# Fitting a helical minibinder to a DUF6908 protein

The surface our binder covers has two parts: a sheet where charged and nonpolar side chains mingle, and a largely hydrophobic helical face. It belongs to a DUF6908 domain-containing protein from an uncultured Oscillibacter species. The binder lays its first helix across the sheet and its second and third against the target's helices.

Here is the target: MRPTKHARTNYRMLAPYLETVNANGGHFKFTAPGYMPLSIESLGYSHNGGKVYSMMHYTTQNGDLMRDPDMTFSVDADAGIVDPMTFQNDFMGMYQEVYLEDGQRYRPRLRTDLDNFLWQWLQNLQEQKFDPHQAPEEEQPPADEPDDFSDINSAAVRTALENGEPSAFVNQVMQDVERAAAAQETAPDGQALFPFE

And here is the 85-residue starting binder: SSEEKFAFLFKKLEKMEKRAEKGDVNIDDIIEALAEIKRVGIRSVRKLLRKGKKEEVEKVYKERMEILRELLEFLKKIAEKMKKQ

Predicted starting complex, target first:
Amino acid sequence: MRPTKHARTNYRMLAPYLETVNANGGHFKFTAPGYMPLSIESLGYSHNGGKVYSMMHYTTQNGDLMRDPDMTFSVDADAGIVDPMTFQNDFMGMYQEVYLEDGQRYRPRLRTDLDNFLWQWLQNLQEQKFDPHQAPEEEQPPADEPDDFSDINSAAVRTALENGEPSAFVNQVMQDVERAAAAQETAPDGQALFPFE
Amino acid sequence: SSEEKFAFLFKKLEKMEKRAEKGDVNIDDIIEALAEIKRVGIRSVRKLLRKGKKEEVEKVYKERMEILRELLEFLKKIAEKMKKQ
Repeated sequence: MRPTKHARTNYRMLAPYLETVNANGGHFKFTAPGYMPLSIESLGYSHNGGKVYSMMHYTTQNGDLMRDPDMTFSVDADAGIVDPMTFQNDFMGMYQEVYLEDGQRYRPRLRTDLDNFLWQWLQNLQEQKFDPHQAPEEEQPPADEPDDFSDINSAAVRTALENGEPSAFVNQVMQDVERAAAAQETAPDGQALFPFE
Repeated sequence: SSEEKFAFLFKKLEKMEKRAEKGDVNIDDIIEALAEIKRVGIRSVRKLLRKGKKEEVEKVYKERMEILRELLEFLKKIAEKMKKQ
């Protein structure tokens, strides 16, 4: 399939953002004064080998996160191209997909429209002064906080999935979080949790 | 905030579900999402326990554990859809 008109330009504009996202565990919130925050997330890889991301502007309405808009796209970093996949706007109740379920068909006019939309969107980010090299918002855990509870036994999870028994990892993660919380509560009763400002 | 991080995870899982229906999610994607959910959950409850009032901490803790279970059950559903491909 041929790249869209802006596939290479969109990649060049996106690449520094994606470098920051990848360096920060696959998700990053970018900000610029006076504009909605921009969230970019890694969503894994498509079966054609392209890395999939979402990019969205959002606001909160009555406690719900409202996307305006949210676009997914695949990235072929070796070829230096971006290919749009989906578009969503929660305020308009709109959801659009470029590729049909069997993967053999697609909507060529929508693909072109979303390519153009992404191109304009990325230019707007530059004009609005979003910084793709923005420093992460860091919260340092207390020096004595254990972090060994965050590990995942990948082999056990893979076995459970291959055997069709995913409930086992749900229960294990819940138990691990409960144990991490219990370890936090070893401080004497009332000391760490009750000094109020 | 913890509420915002949970909201992002739900939106991520929603997108993963649609890709799983098309056979575009593999086991490694599931494992990565599970690790992220666990990491966010642990950080959320530890932060809560350091700074809250005793009665409020227990109530909010239970609410956060319920949200965490909802995320994990959602990921389980995605894994089940992946297998049907």

Every structure and every effect on binding that we discuss is a computer prediction, not a measurement. Mutations are always in the binder, and each variant is built on, and compared with, the current lead. They come in pairs, so explanations are inferences.

## F to M at position 8, E to D at position 32

Predicted binding is improved, and both mutations carry forward. On helix 1, M8 keeps the phenylalanine's contacts with target H27, M56, Y58 and L65, giving up only S39. A flexible, nonpolar chain may settle more comfortably on this aromatic patch. Position 32, on helix 2, has no lasting contact either way, though we cannot rule out its contribution.

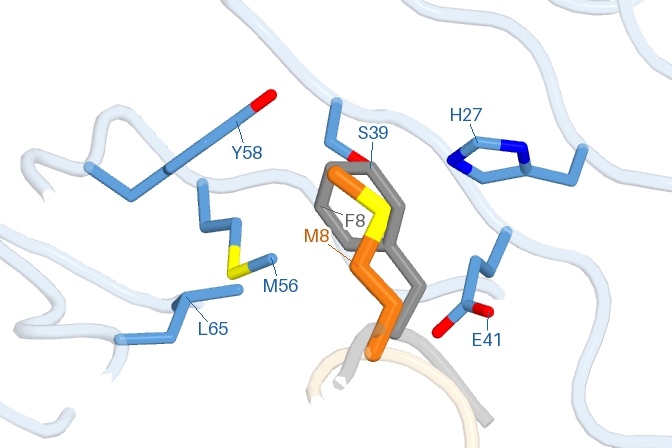
F to M at position 8 near target H27, M56, Y58 and L65, with the old side chain gray, the new orange and target residues blue. Throughout, dashed lines are the polar contacts of just the one model drawn; the text follows the consensus of the predictions, so the two can differ.

## I to L at position 30, L to I at position 34

Here predicted binding is essentially unchanged, so the current lead stays. On helix 2, L30 still touches target L161. I34 keeps target I152 and F169 but loses V157 and V173. This region seems to tolerate some reshaping when the side chains remain hydrophobic.

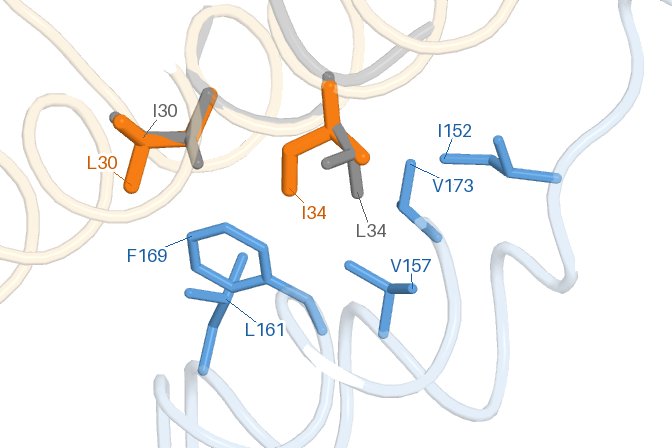
I to L at position 30 and L to I at 34, among target I152, V157, L161, F169 and V173.

## A to L at position 7, K to A at position 53

This pair brings a predicted gain and joins the current lead. Alanine at 7 touches only target L65, whereas leucine also reaches D64, plausibly covering more surface near the start of helix 1. Loop position 53 stays clear of the target before and after.

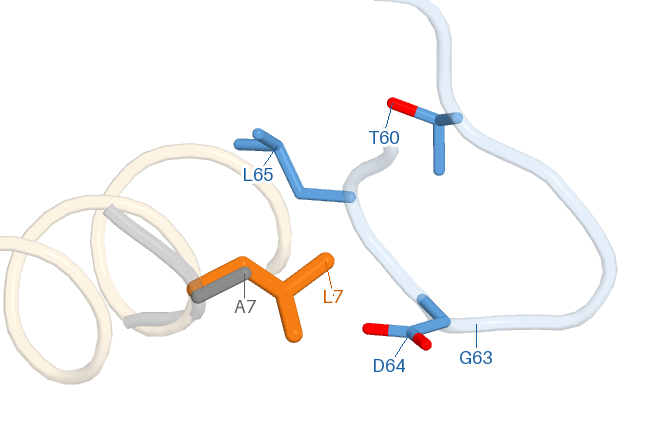
A to L at position 7, beside target D64 and L65.

## K to S at position 22, L to E at position 68

The variant scores far below the current lead, with no reliable placement on the target. Serine is too short to reproduce K22's salt bridge to target E97. On helix 3, glutamate puts a charge where leucine meets target M174 and V177. Either could be costly.

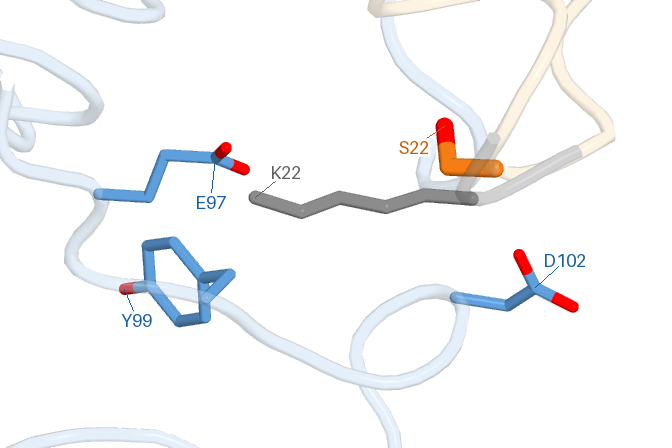
K to S at position 22, with target E97 and Y99.

## K to R at position 15, R to M at position 19

Predicted binding is much weaker, and the complex cannot be modelled with confidence. In the current lead, K15 pairs with target D70 close to positive R67, where a bulkier arginine may fit poorly. R19 hydrogen-bonds to the backbone of target L43 and Y45, which methionine's side chain cannot replicate.

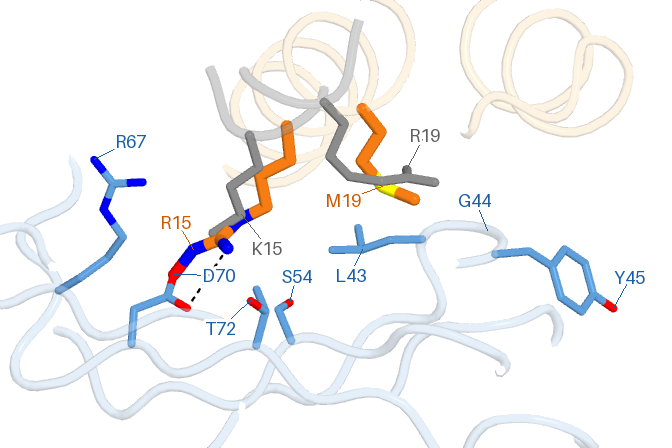
K to R at position 15 and R to M at 19, near target L43, Y45, R67 and D70.

## L to A at position 72, E to D at position 73

We see a large predicted loss, without a trustworthy binding arrangement. L72, on helix 3, nestles against target V170, V173 and M174, and alanine would probably leave a hollow. E73 only grazes target V170, making it the less likely cause.

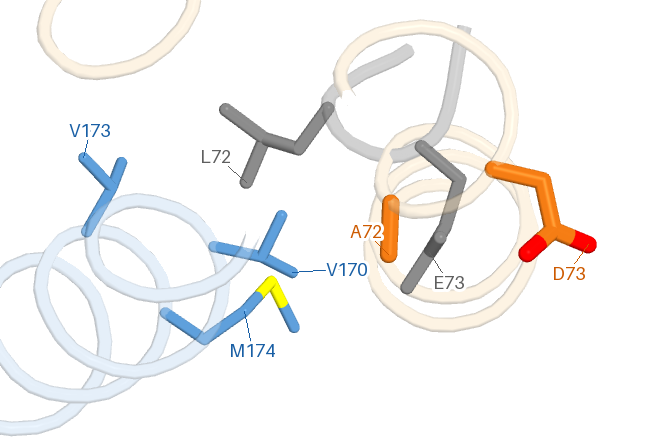
L to A at position 72 and E to D at 73, laid onto the earlier pose beside target V170, V173 and M174.

## M to K at position 8, K to A at position 83

Predicted binding is sharply reduced. The binder shifts, K8 loses methionine's hold on target M56 and Y58, and binder E4 lets go of target K29 and Y58. A charge seems ill suited to this nonpolar patch. At the end of helix 3, position 83 gives up only glancing contacts.

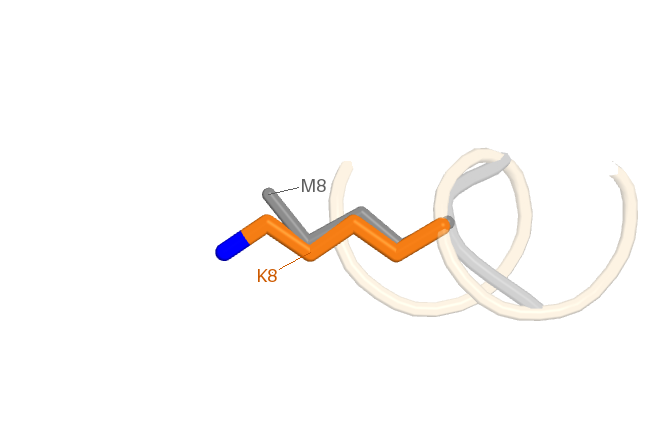
M to K at position 8, with the old binder laid onto the new pose and no target residue close enough to draw.

## K to Q at position 11, E to K at position 73

This one falls far below the current lead in predicted binding. Neutral Q11 hydrogen-bonds to the backbone of target L65 but forfeits lysine's salt bridge to D64. That charge pair may matter more than relief from nearby target R67. K73 loses a faint touch on target V170.

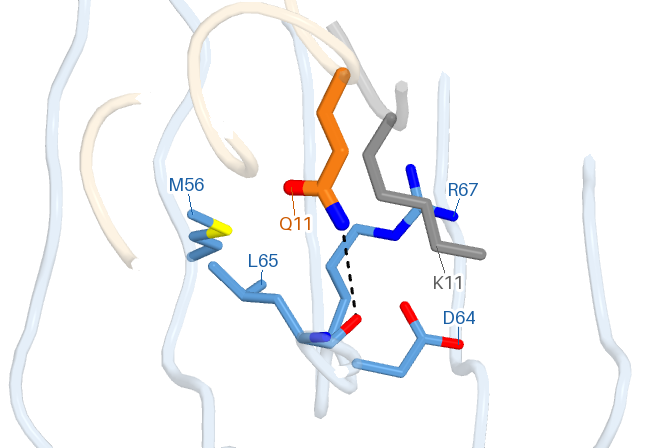
K to Q at position 11, near target D64, L65 and R67.

## K to Y at position 15, K to Y at position 59

The predicted loss is steep. Y15 lies against target L43 and V52 and abandons the salt bridge to D70. Binder K11 takes over D70 but leaves target L65, a rearrangement that apparently fails to compensate. Position 59, on helix 3, makes no persistent contact in either form.

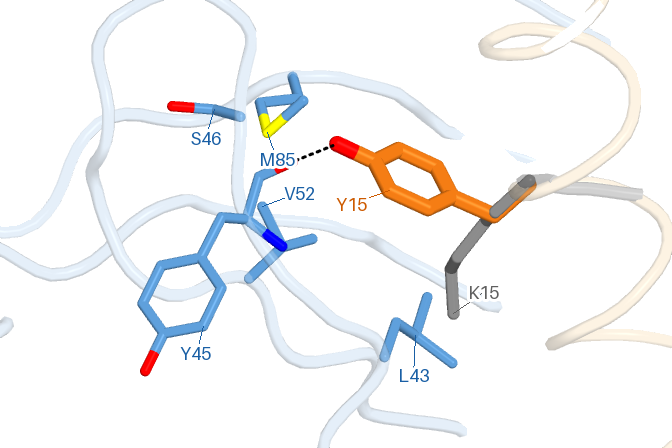
K to Y at position 15, with the old binder laid onto the new pose, near target L43 and V52.

## E to D at position 36, L to D at position 75

Predicted binding drops substantially. On helix 2, D36 escapes the like charge of target E41, but on helix 3, D75 loses leucine's contact with target F169 and meets P166 instead. The binder moves, and its I27 leaves target R158 and L161. A carboxylate in a hydrophobic seam is the likelier problem.

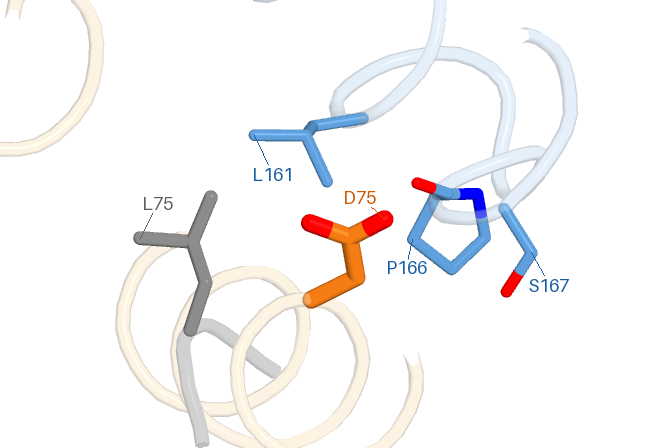
L to D at position 75, with the old binder laid onto the new pose, near target L161, P166 and S167.

## K to R at position 15, K to M at position 76

The result is much weaker predicted binding. R15 keeps the salt bridge to target D70 but loses S54 and T72, suggesting that shape matters alongside charge. On helix 3, M76 retains target P166 and F169 while losing S167 and V170.

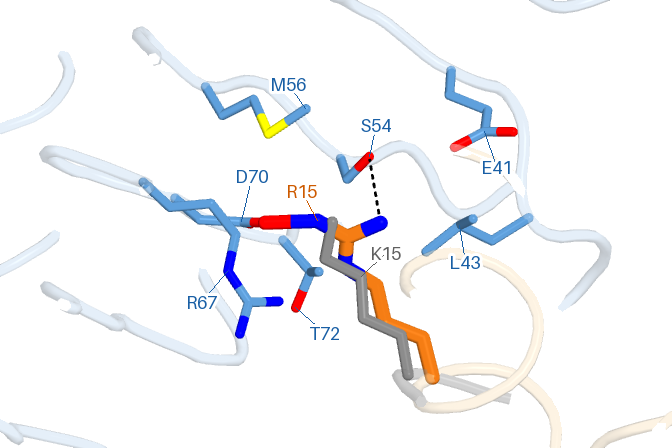
K to R at position 15, among target L43, S54, R67, D70 and T72.

## E to R at position 58, E to R at position 80

Together these give a large predicted loss and no dependable model of the complex. Both sit on helix 3, E58 near the like-charged target E197 and E80 against P166. Reversing the charge at 58 looks favorable, so the contacts do not explain this result.

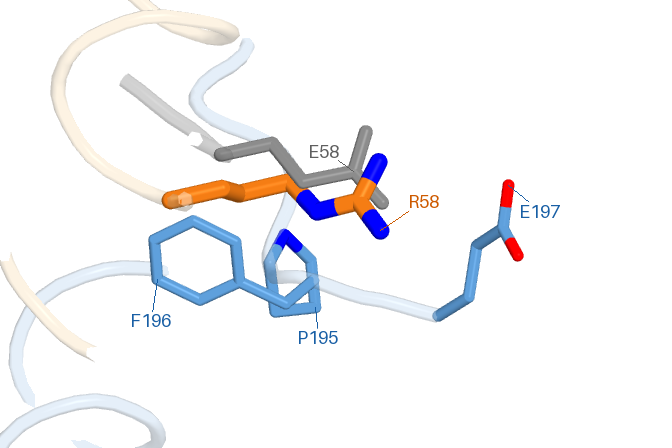
E to R at position 58, laid onto the earlier pose near target P195, F196 and E197.

## M to W at position 65, L to T at position 72

The variant scores well below the current lead. On helix 3, W65 keeps target M174 but loses V177 and E178. The smaller, more polar T72 trades target V173 and M174 for F169, keeping V170. As with alanine, shrinking position 72 may underfill this face, though the rigid tryptophan could also be responsible.

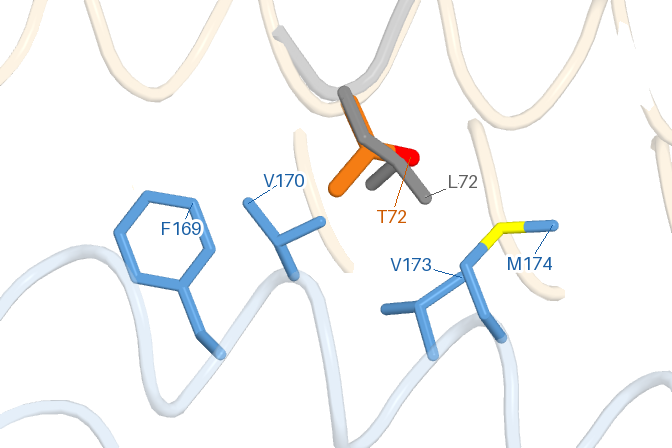
L to T at position 72, facing target F169, V170, V173 and M174.

## E to Q at position 14, D to N at position 28

Predicted binding is greatly reduced, and the binder's placement becomes uncertain. E14 on helix 1 pairs with target R67, and D28 on helix 2 with target R158. The amides preserve shape while removing charge, which suggests that at least one of these salt bridges matters.

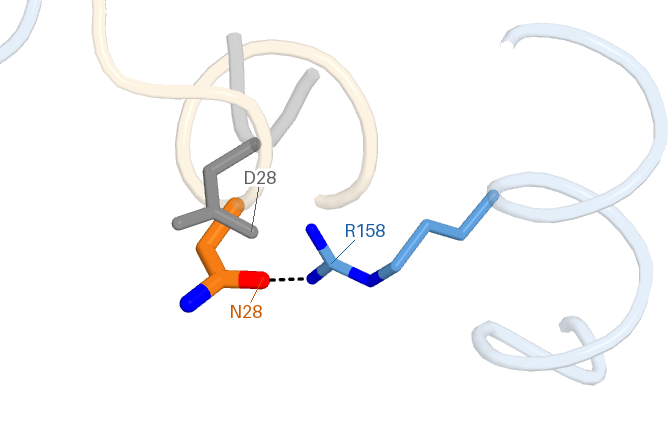
D to N at position 28, beside target R158.

## K to R at position 15, I to M at position 42

A heavy predicted loss follows, with no convincing docked structure. Methionine replaces a branched helix 2 residue that fits against target F149, V177 and A180. Arginine at 15 has now accompanied large losses with different partners, which casts suspicion on it without isolating it.

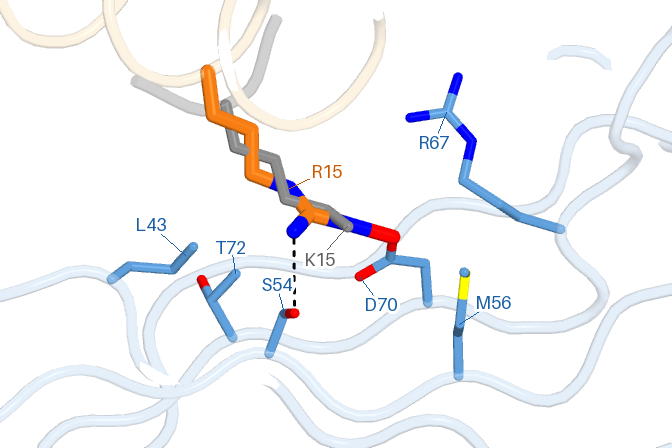
K to R at position 15, surrounded by target L43, S54, R67 and D70.

## R to M at position 19, K to E at position 76

Predicted binding is weaker. M19 rests on target Y45, losing arginine's backbone hydrogen bonds and its contact with V52. E76 loses target F169 but hydrogen-bonds to the backbone of S167. The loss is milder than when M19 accompanies R15, consistent with position 15 adding to that earlier cost.

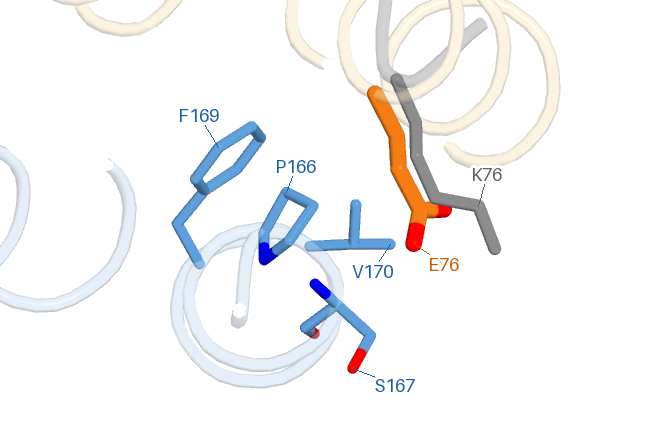
K to E at position 76, near target P166, S167, F169 and V170.

## R to K at position 46, K to R at position 83

Predicted binding holds about level, and the current lead is retained. On helix 2, K46 exchanges contacts with target E145, P146 and Q184 for a salt bridge to D147. R83 hydrogen-bonds to the backbone of target L161. The acidic loop facing position 46 seems to accept either positive side chain.

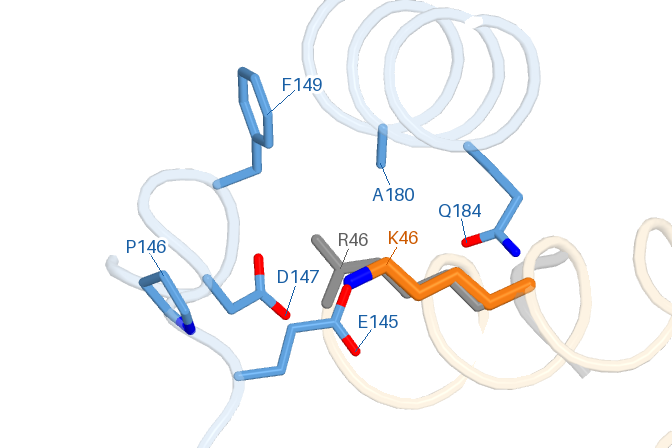
R to K at position 46, near target E145, P146 and D147.

## K to R at position 12, K to R at position 18

This variant scores above the current lead and replaces it. On helix 1, R12 keeps target E41 but loses L43 and a backbone hydrogen bond to S42. R18 keeps target Y95 and adds a hydrogen bond to Q88, despite approaching positive R67. Arginine's reach at 18 is a plausible benefit, but the two mutations are not separated.

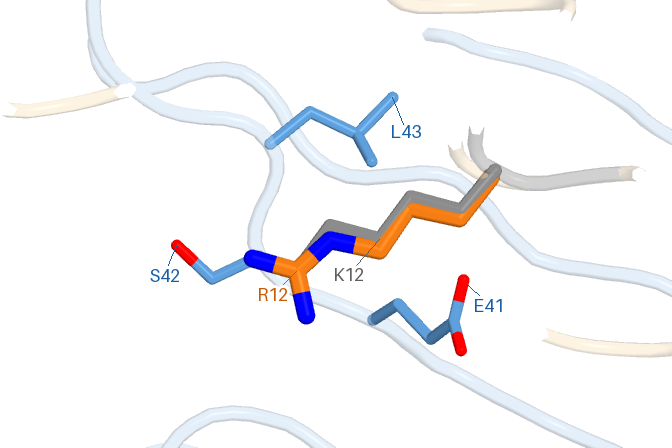
K to R at position 12, beside target E41, S42 and L43.

## The resulting design

That last variant is the best overall, with a confidently modelled interface and far stronger predicted binding than the start. It carries L7, M8, R12, R18, D32 and A53.

Its sequence is: SSEEKFLMLFKRLEKMERRAEKGDVNIDDIIDALAEIKRVGIRSVRKLLRKGAKEEVEKVYKERMEILRELLEFLKKIAEKMKKQ

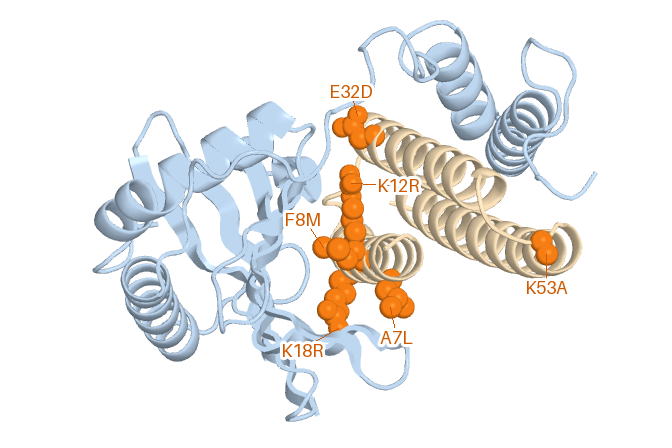
The final complex, with the target pale blue, the binder pale orange and the changed side chains as orange spheres.

## What this target wants

Along the sheet, the predictions favor nonpolar side chains at binder positions 7 and 8, followed by well-placed charges: K11 for target D64, E14 for R67, K15 for D70 and K22 for E97. Binder R18 and R19 supply hydrogen bonds, to target Q88 and the target backbone respectively.

On the helical face, they favor hydrophobic residues at binder positions 30, 34, 42, 65, 68, 72 and 75, covering target L161, F169, V170, V173, M174 and V177. Around the edge, they support keeping binder D28 opposite target R158, lysine at 76 and a positive residue at 46.

With the caution that every mutation has a partner, the predictions argue against charges at 8, 68 or 75, small residues at 72, neutralized salt bridges, and replacing K15, even with arginine.